Side-chain swaps in a minibinder against a Robiginitomaculum phosphatase-like domain

The target is the beta-lactamase hydrolase-like protein phosphatase-like domain-containing protein from Robiginitomaculum sp.

Target sequence: MKIRHLSDSYAASPQIQPKDVKILAEQGFTAIINHRPDGEKWGQPKSEAIAAAAKEAGLDYFYIPISLRGLAPGQVEECMAAQAKTTGKILAFCNTGIRVANLWGLSQAKQLSADEIIKAGTNAGYNLNGLRGFLGQ

Starting binder: QILTKEEFKEIKEVVKEDDEFSRIAPTSDIDYWLENNPKMRELFERLYKRNKPEFESYEELFDEIMFLLGLELEK

Computed backbone of the complex, before any changes:
């Protein structure tokens, strides 16, 4: 399980398994955000299975699927709302972690400059320069 | 830069041309696109070689490109 920290309280990951959720709880995560739509690939764990594991381990669970056809209206706000509800560390995942990192960057546009967002991405191992035109000034 | 404005336009055209076929097969499957769309295959091979150190797989590159394309289309 390859976890990349975008901030002290927010980490991105590729697809996780239900069995990973207990390990994440032991590492101090208090919430999971699933950004991967069910049914993208054969053998992909269903959101329901990961949600059940999160409930069993005492973590909050948010399902905010990001289609590769584009963000749905309000998904940046859904991500911000999940962040606002969480007092601990968030582990967010999709297929590769790329959608997580990009959506996180968009979610930070009111608090961080574009340069700060892109630097946080680089420190985590993601290139968020493609977001510059979508982060405002 | 992961891709140029001209490359963005090229990808938009390829995705638009294949819209009817996309309704039958999942567009999130990079293997489908690489096997069934020569324009997409050529473009991704070029972009992958150009960006190799940043992306460990075609899946990572594909996810990034499709995310940015989705933002551009919603503008």

All structures and binding outcomes here come from prediction, with nothing measured in the lab.

1. E72K changes Glu72, in the binder's last helix, which only grazes target Phe134. The design underperforms the reference, so far the starting binder, in silico. Lys72 rests against Phe134 and binder Ser28 picks up target Glu40, but these added contacts don't explain the drop.

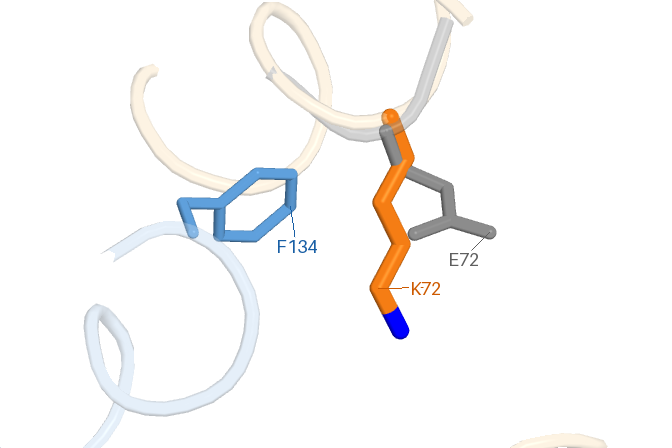
E72K near target Phe134, with the old side chain gray, the new one orange and target residues blue. Each close-up shows one of several predicted models, with close polar atoms joined by dashes; only those that persist from model to model count as bonds in the text.

2. E64N alters Glu64 in the same helix, which leans on target Ile98 and hydrogen-bonds to Asn102. In silico, it ties with the reference. Asn64 keeps both interactions, suggesting that a neutral amide can do this job without the charge.

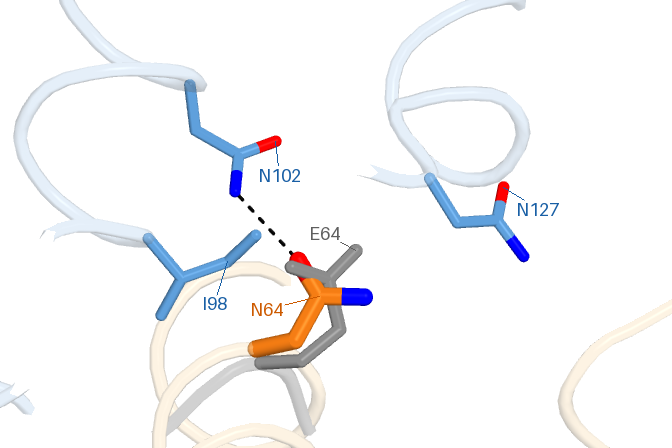
E64N with target Ile98, Asn102 and Asn127.

3. E54L replaces a loop glutamate that touches and hydrogen-bonds to target Asn127. The computed outcome is essentially unchanged. Leu54 gives up the bond but lies against target Tyr126 and Asn127, so nonpolar contact may compensate.

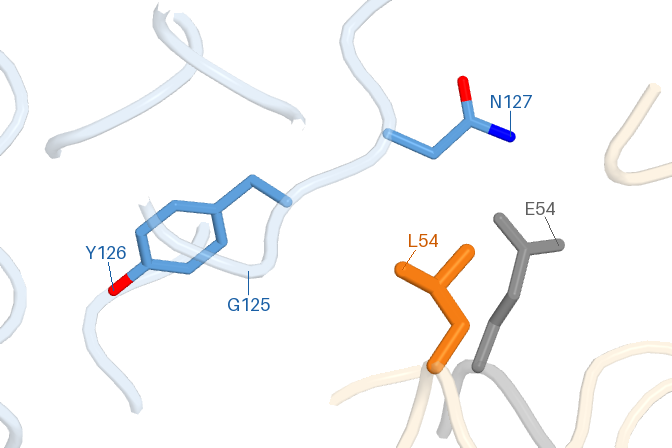
E54L beside target Gly125, Tyr126 and Asn127.

4. L71M targets binder Leu71, which sits in the last helix against target Leu106 and Phe134. This underperforms in silico. Methionine reaches the same partners, so the contacts offer no clear cause; branched, less flexible leucine may simply fit better.

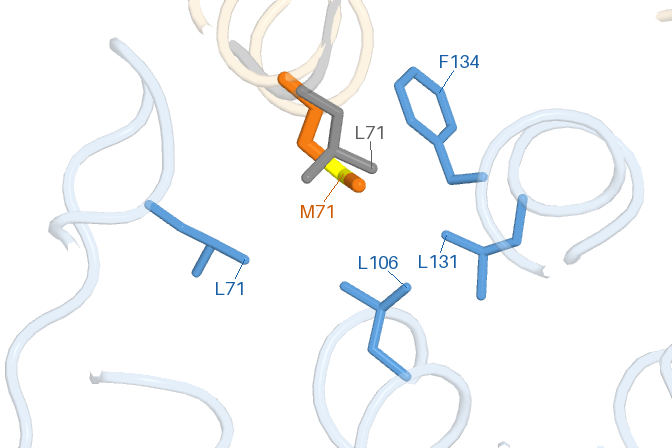
L71M among target Leu71, Leu106, Leu131 and Phe134.

5. D63E lengthens Asp63, a residue in the last helix that hydrogen-bonds to target Thr96 and touches Ile98. The design outperforms the reference in silico and takes its place. Glu63 keeps those partners and adds contact with target Leu68, a hydrogen bond to Asn95 and a salt bridge to Arg99. The extra methylene probably brings the carboxylate within reach of this polar site, outweighing some packing lost by neighboring binder residues.

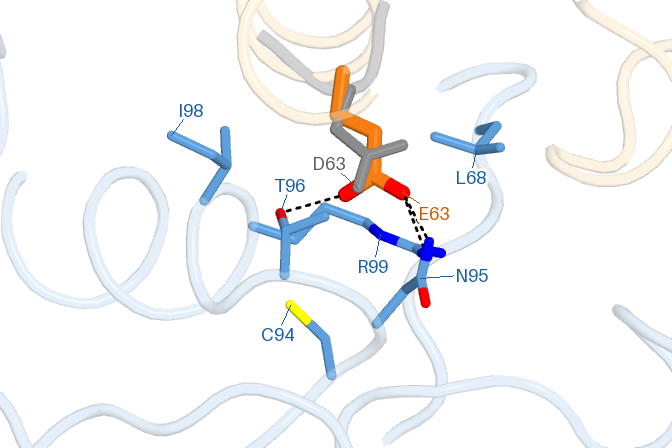
D63E with target Leu68, Cys94, Asn95, Thr96, Ile98 and Arg99.

6. F67M removes the ring of binder Phe67, one turn further along, which lies against target Arg99, Asn102 and Leu106. In silico, the result underperforms. Met67 retains Arg99 and Asn102 but loses Leu106, and likely covers this helical face less fully.

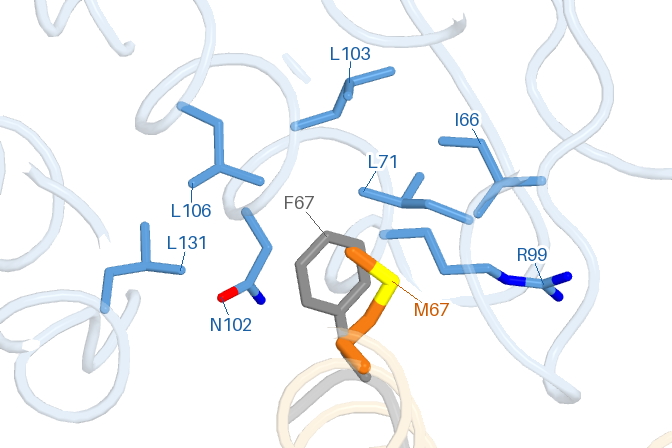
F67M amid target Ile66, Leu71, Arg99, Asn102, Leu103, Leu106 and Leu131.

7. R23K swaps an arginine in the binder's second helix that just brushes target Arg69. The prediction stays about level. Lys23 has no lasting contact with the target, consistent with a position that contributes little.

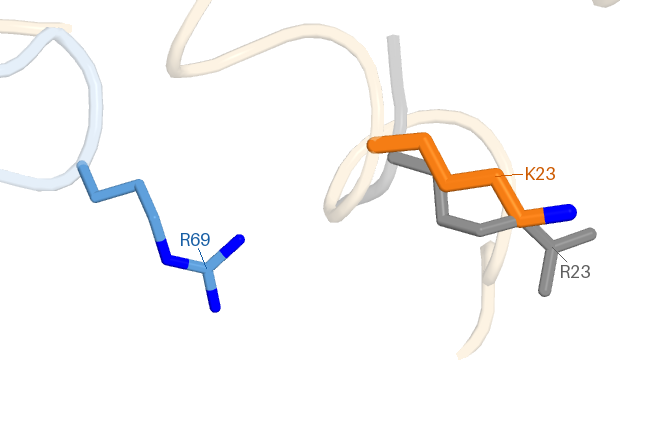
R23K near target Arg69.

8. E63I puts isoleucine in place of Glu63, which bonds to target Asn95, Thr96 and Arg99 and touches Leu68 and Ile98. It underperforms by a wide margin in silico. Ile63 sits against target Leu68, Ile98 and Arg99, but the hydrogen bonds and salt bridge are gone. Packing apparently cannot replace them.

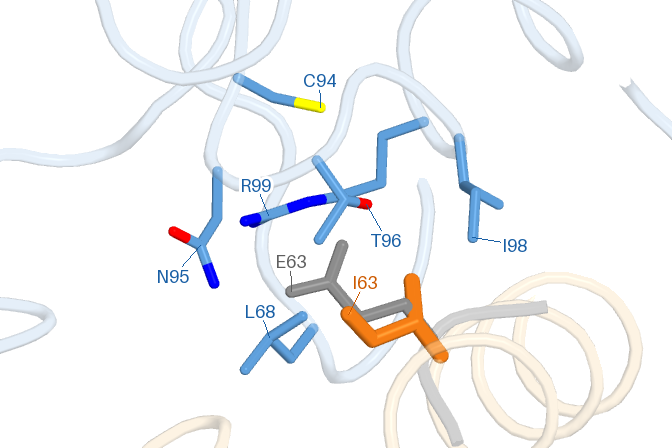
E63I with target Leu68, Asn95, Thr96, Ile98 and Arg99.

9. E64P replaces Glu64, the hydrogen-bond partner of target Asn102. The design heavily underperforms in silico. Pro64 touches target Ile98 but loses that bond, and binder Glu56 loses its salt bridges to target Lys2 and Arg4. Unlike asparagine, proline lacks a backbone NH and probably distorts the helix.

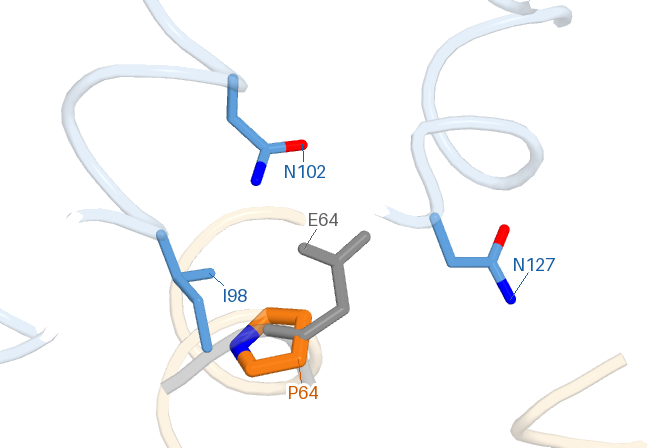
E64P near target Ile98, Asn102 and Asn127.

10. E63S shortens Glu63, which reaches target Asn95, Thr96 and Arg99. In silico, this greatly underperforms the reference. No reliable binding pose emerges, plausibly because serine has neither the length nor the charge for this site.

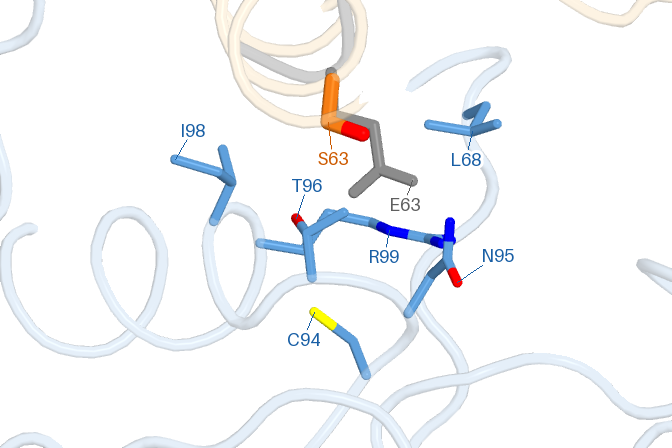
E63S laid onto the earlier design's pose, with target Asn95, Thr96 and Arg99.

11. E63Q makes an amide of the Glu63 carboxylate that pairs with target Arg99 and bonds to Asn95 and Thr96. The swap underperforms sharply in silico. Gln63 holds only target Leu68 and the Thr96 hydrogen bond. Since its shape is nearly glutamate's, the missing charge is the likely cause.

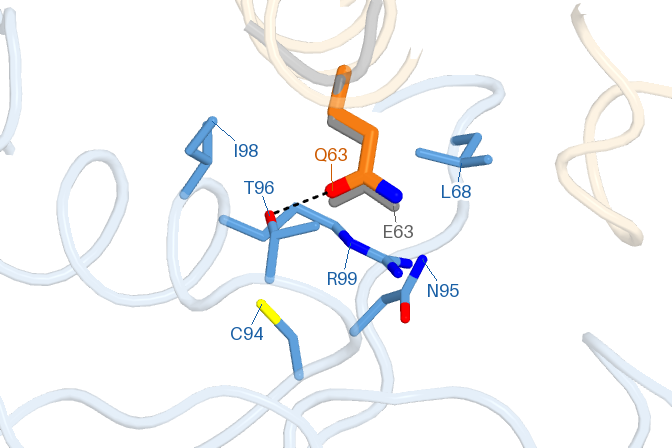
E63Q beside target Leu68, Asn95, Thr96 and Arg99.

12. E63L substitutes leucine for Glu63, with its polar links to target Asn95, Thr96 and Arg99. The computed result is a severe underperformance. Leu63 touches only target Leu68, and binder Phe67 loses Arg99. As with isoleucine, a hydrocarbon seems to leave the site's polar groups unsatisfied.

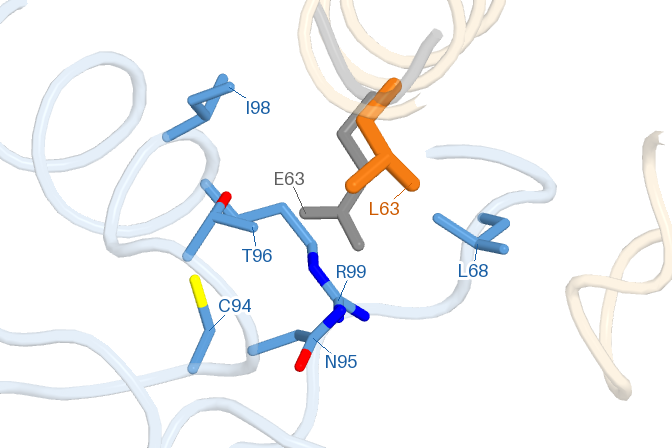
E63L with target Leu68, Asn95, Thr96 and Arg99.

13. E72P revisits binder Glu72 and its faint contact with target Phe134. This design underperforms in silico. Pro72 makes no consistent target contact. Proline may unsettle the helix end, but lysine also did poorly, so losing the negative charge could matter too.

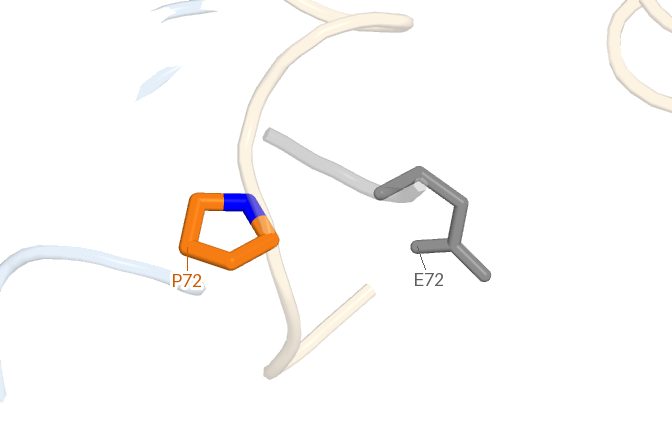
E72P with the old binder laid onto the new pose and no target residue close enough to draw.

14. A25G trims Ala25, a binder loop residue resting on target Arg69. In silico, it matches the reference. Gly25 hardly reaches Arg69, suggesting that the methyl contact is dispensable.

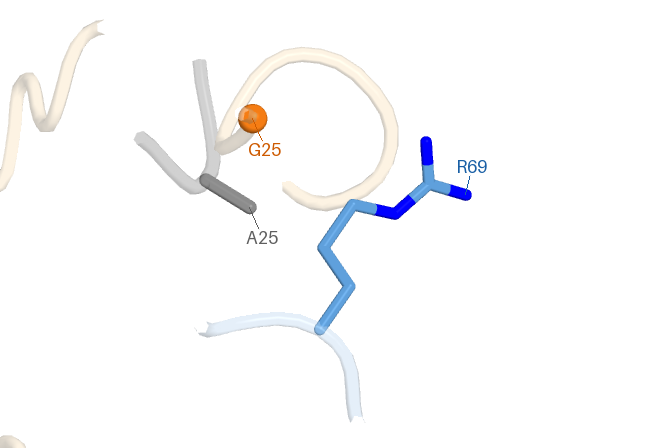
A25G near target Arg69, with the old binder laid onto the new pose.

15. E59L changes Glu59, early in the last helix, which now only skims target Asn95 and Thr96. Predicted performance is about the same. Leu59 settles against Thr96, so this position appears much less demanding than position 63.

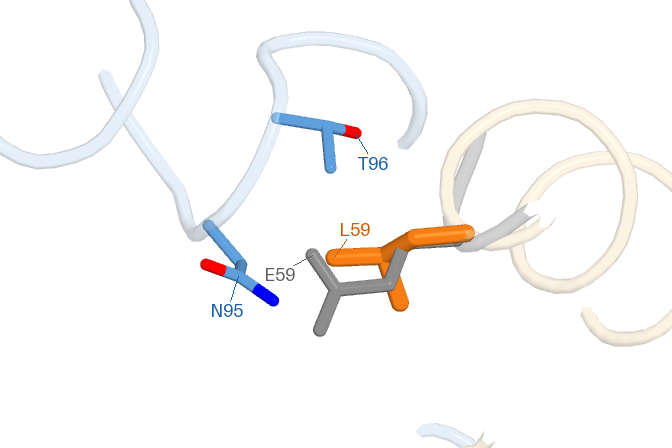
E59L beside target Asn95 and Thr96.

16. L71D introduces an acid at binder Leu71, which contacts target Leu106 and Phe134. It underperforms drastically in silico. The prediction finds no dependable pose, probably because a short, charged side chain is costly to bury against this hydrophobic patch.

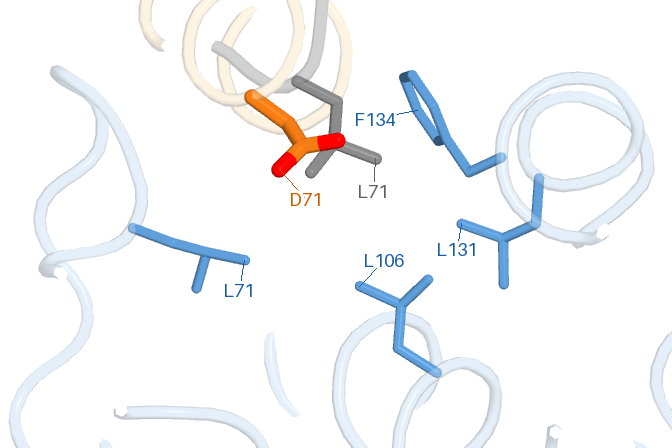
L71D with target Leu71, Leu106, Leu131 and Phe134.

17. F67Y adds a hydroxyl to binder Phe67, whose ring meets target Arg99, Asn102 and Leu106. In silico, the design underperforms by a long way. The complex has no trustworthy pose. The hydroxyl may lack room or a bonding partner, which together with the methionine result suggests a close fit for phenylalanine.

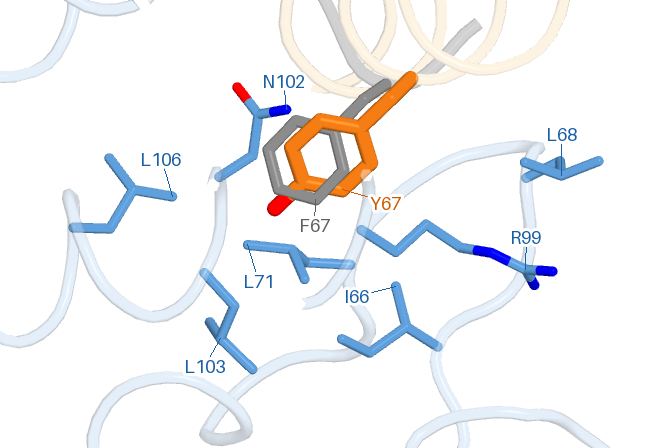
F67Y among target Ile66, Leu68, Leu71, Arg99, Asn102, Leu103 and Leu106.

18. P26S replaces Pro26, a binder loop residue in marginal contact with target Glu40. The swap outperforms in silico and joins D63E in the reference. Ser26 lies against Glu40, binder Phe21 and Ile24 gain contact with target Arg69, and Ile24 also forms a backbone hydrogen bond with it. Removing proline's constraint probably lets the loop settle onto the target.

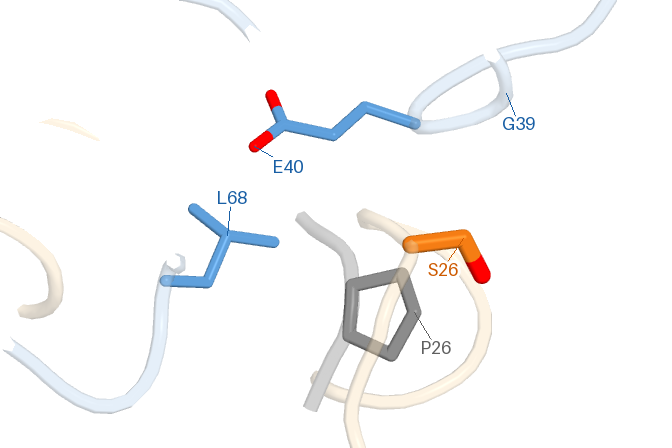
P26S with target Gly39, Glu40 and Leu68.

19. E63H places an imidazole at Glu63, still bonded to target Asn95, Thr96 and Arg99. It underperforms the updated reference in silico. His63 contacts target Leu68, Ile98 and Arg99 but makes none of glutamate's polar bonds, again pointing to the carboxylate.

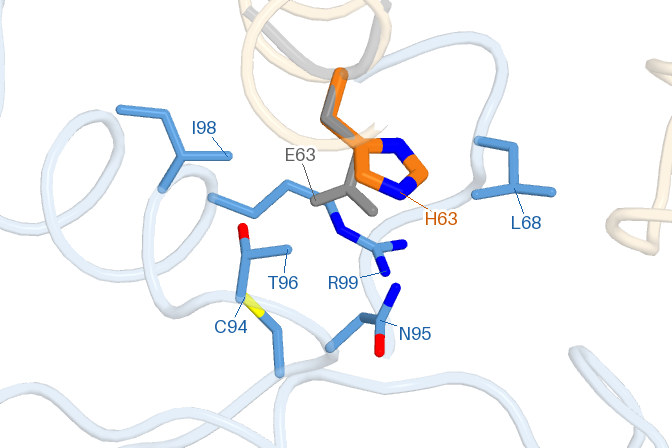
E63H with target Leu68, Asn95, Thr96, Ile98 and Arg99.

The best design overall is D63E/P26S, which far outperforms the starting binder in silico and has a confidently predicted interface.

Final binder: QILTKEEFKEIKEVVKEDDEFSRIASTSDIDYWLENNPKMRELFERLYKRNKPEFESYEELFEEIMFLLGLELEK

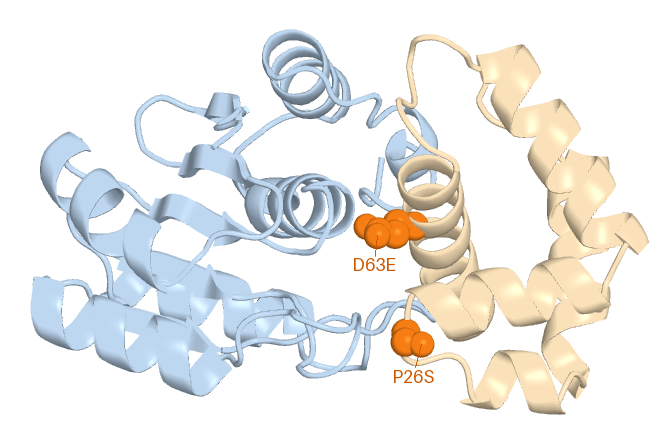
The final complex, with the target pale blue, the binder pale orange and the side chains that differ from the start as orange spheres.

For this target, the predictions favor an interface carried by the binder's last helix. Position 63 calls for glutamate, with the reach and charge to engage target Asn95, Thr96 and Arg99. Aspartate and every uncharged replacement tried do worse. Binder positions 67 and 71 favor phenylalanine and leucine, covering the surface around target Leu103, Leu106 and Phe134. Methionine is a poorer choice at both, and tyrosine at 67 or aspartate at 71 is poorer still.

Position 64 accepts glutamate or asparagine as a partner for target Asn102. In the binder loop facing target Glu40 and Arg69, serine is preferred to proline at 26. Binder positions 23, 25, 54 and 59 each tolerate the one swap tried. The predictions argue against proline at 64 or 72 and lysine at 72, and above all against trading the polar bonds of Glu63 for hydrophobic contact.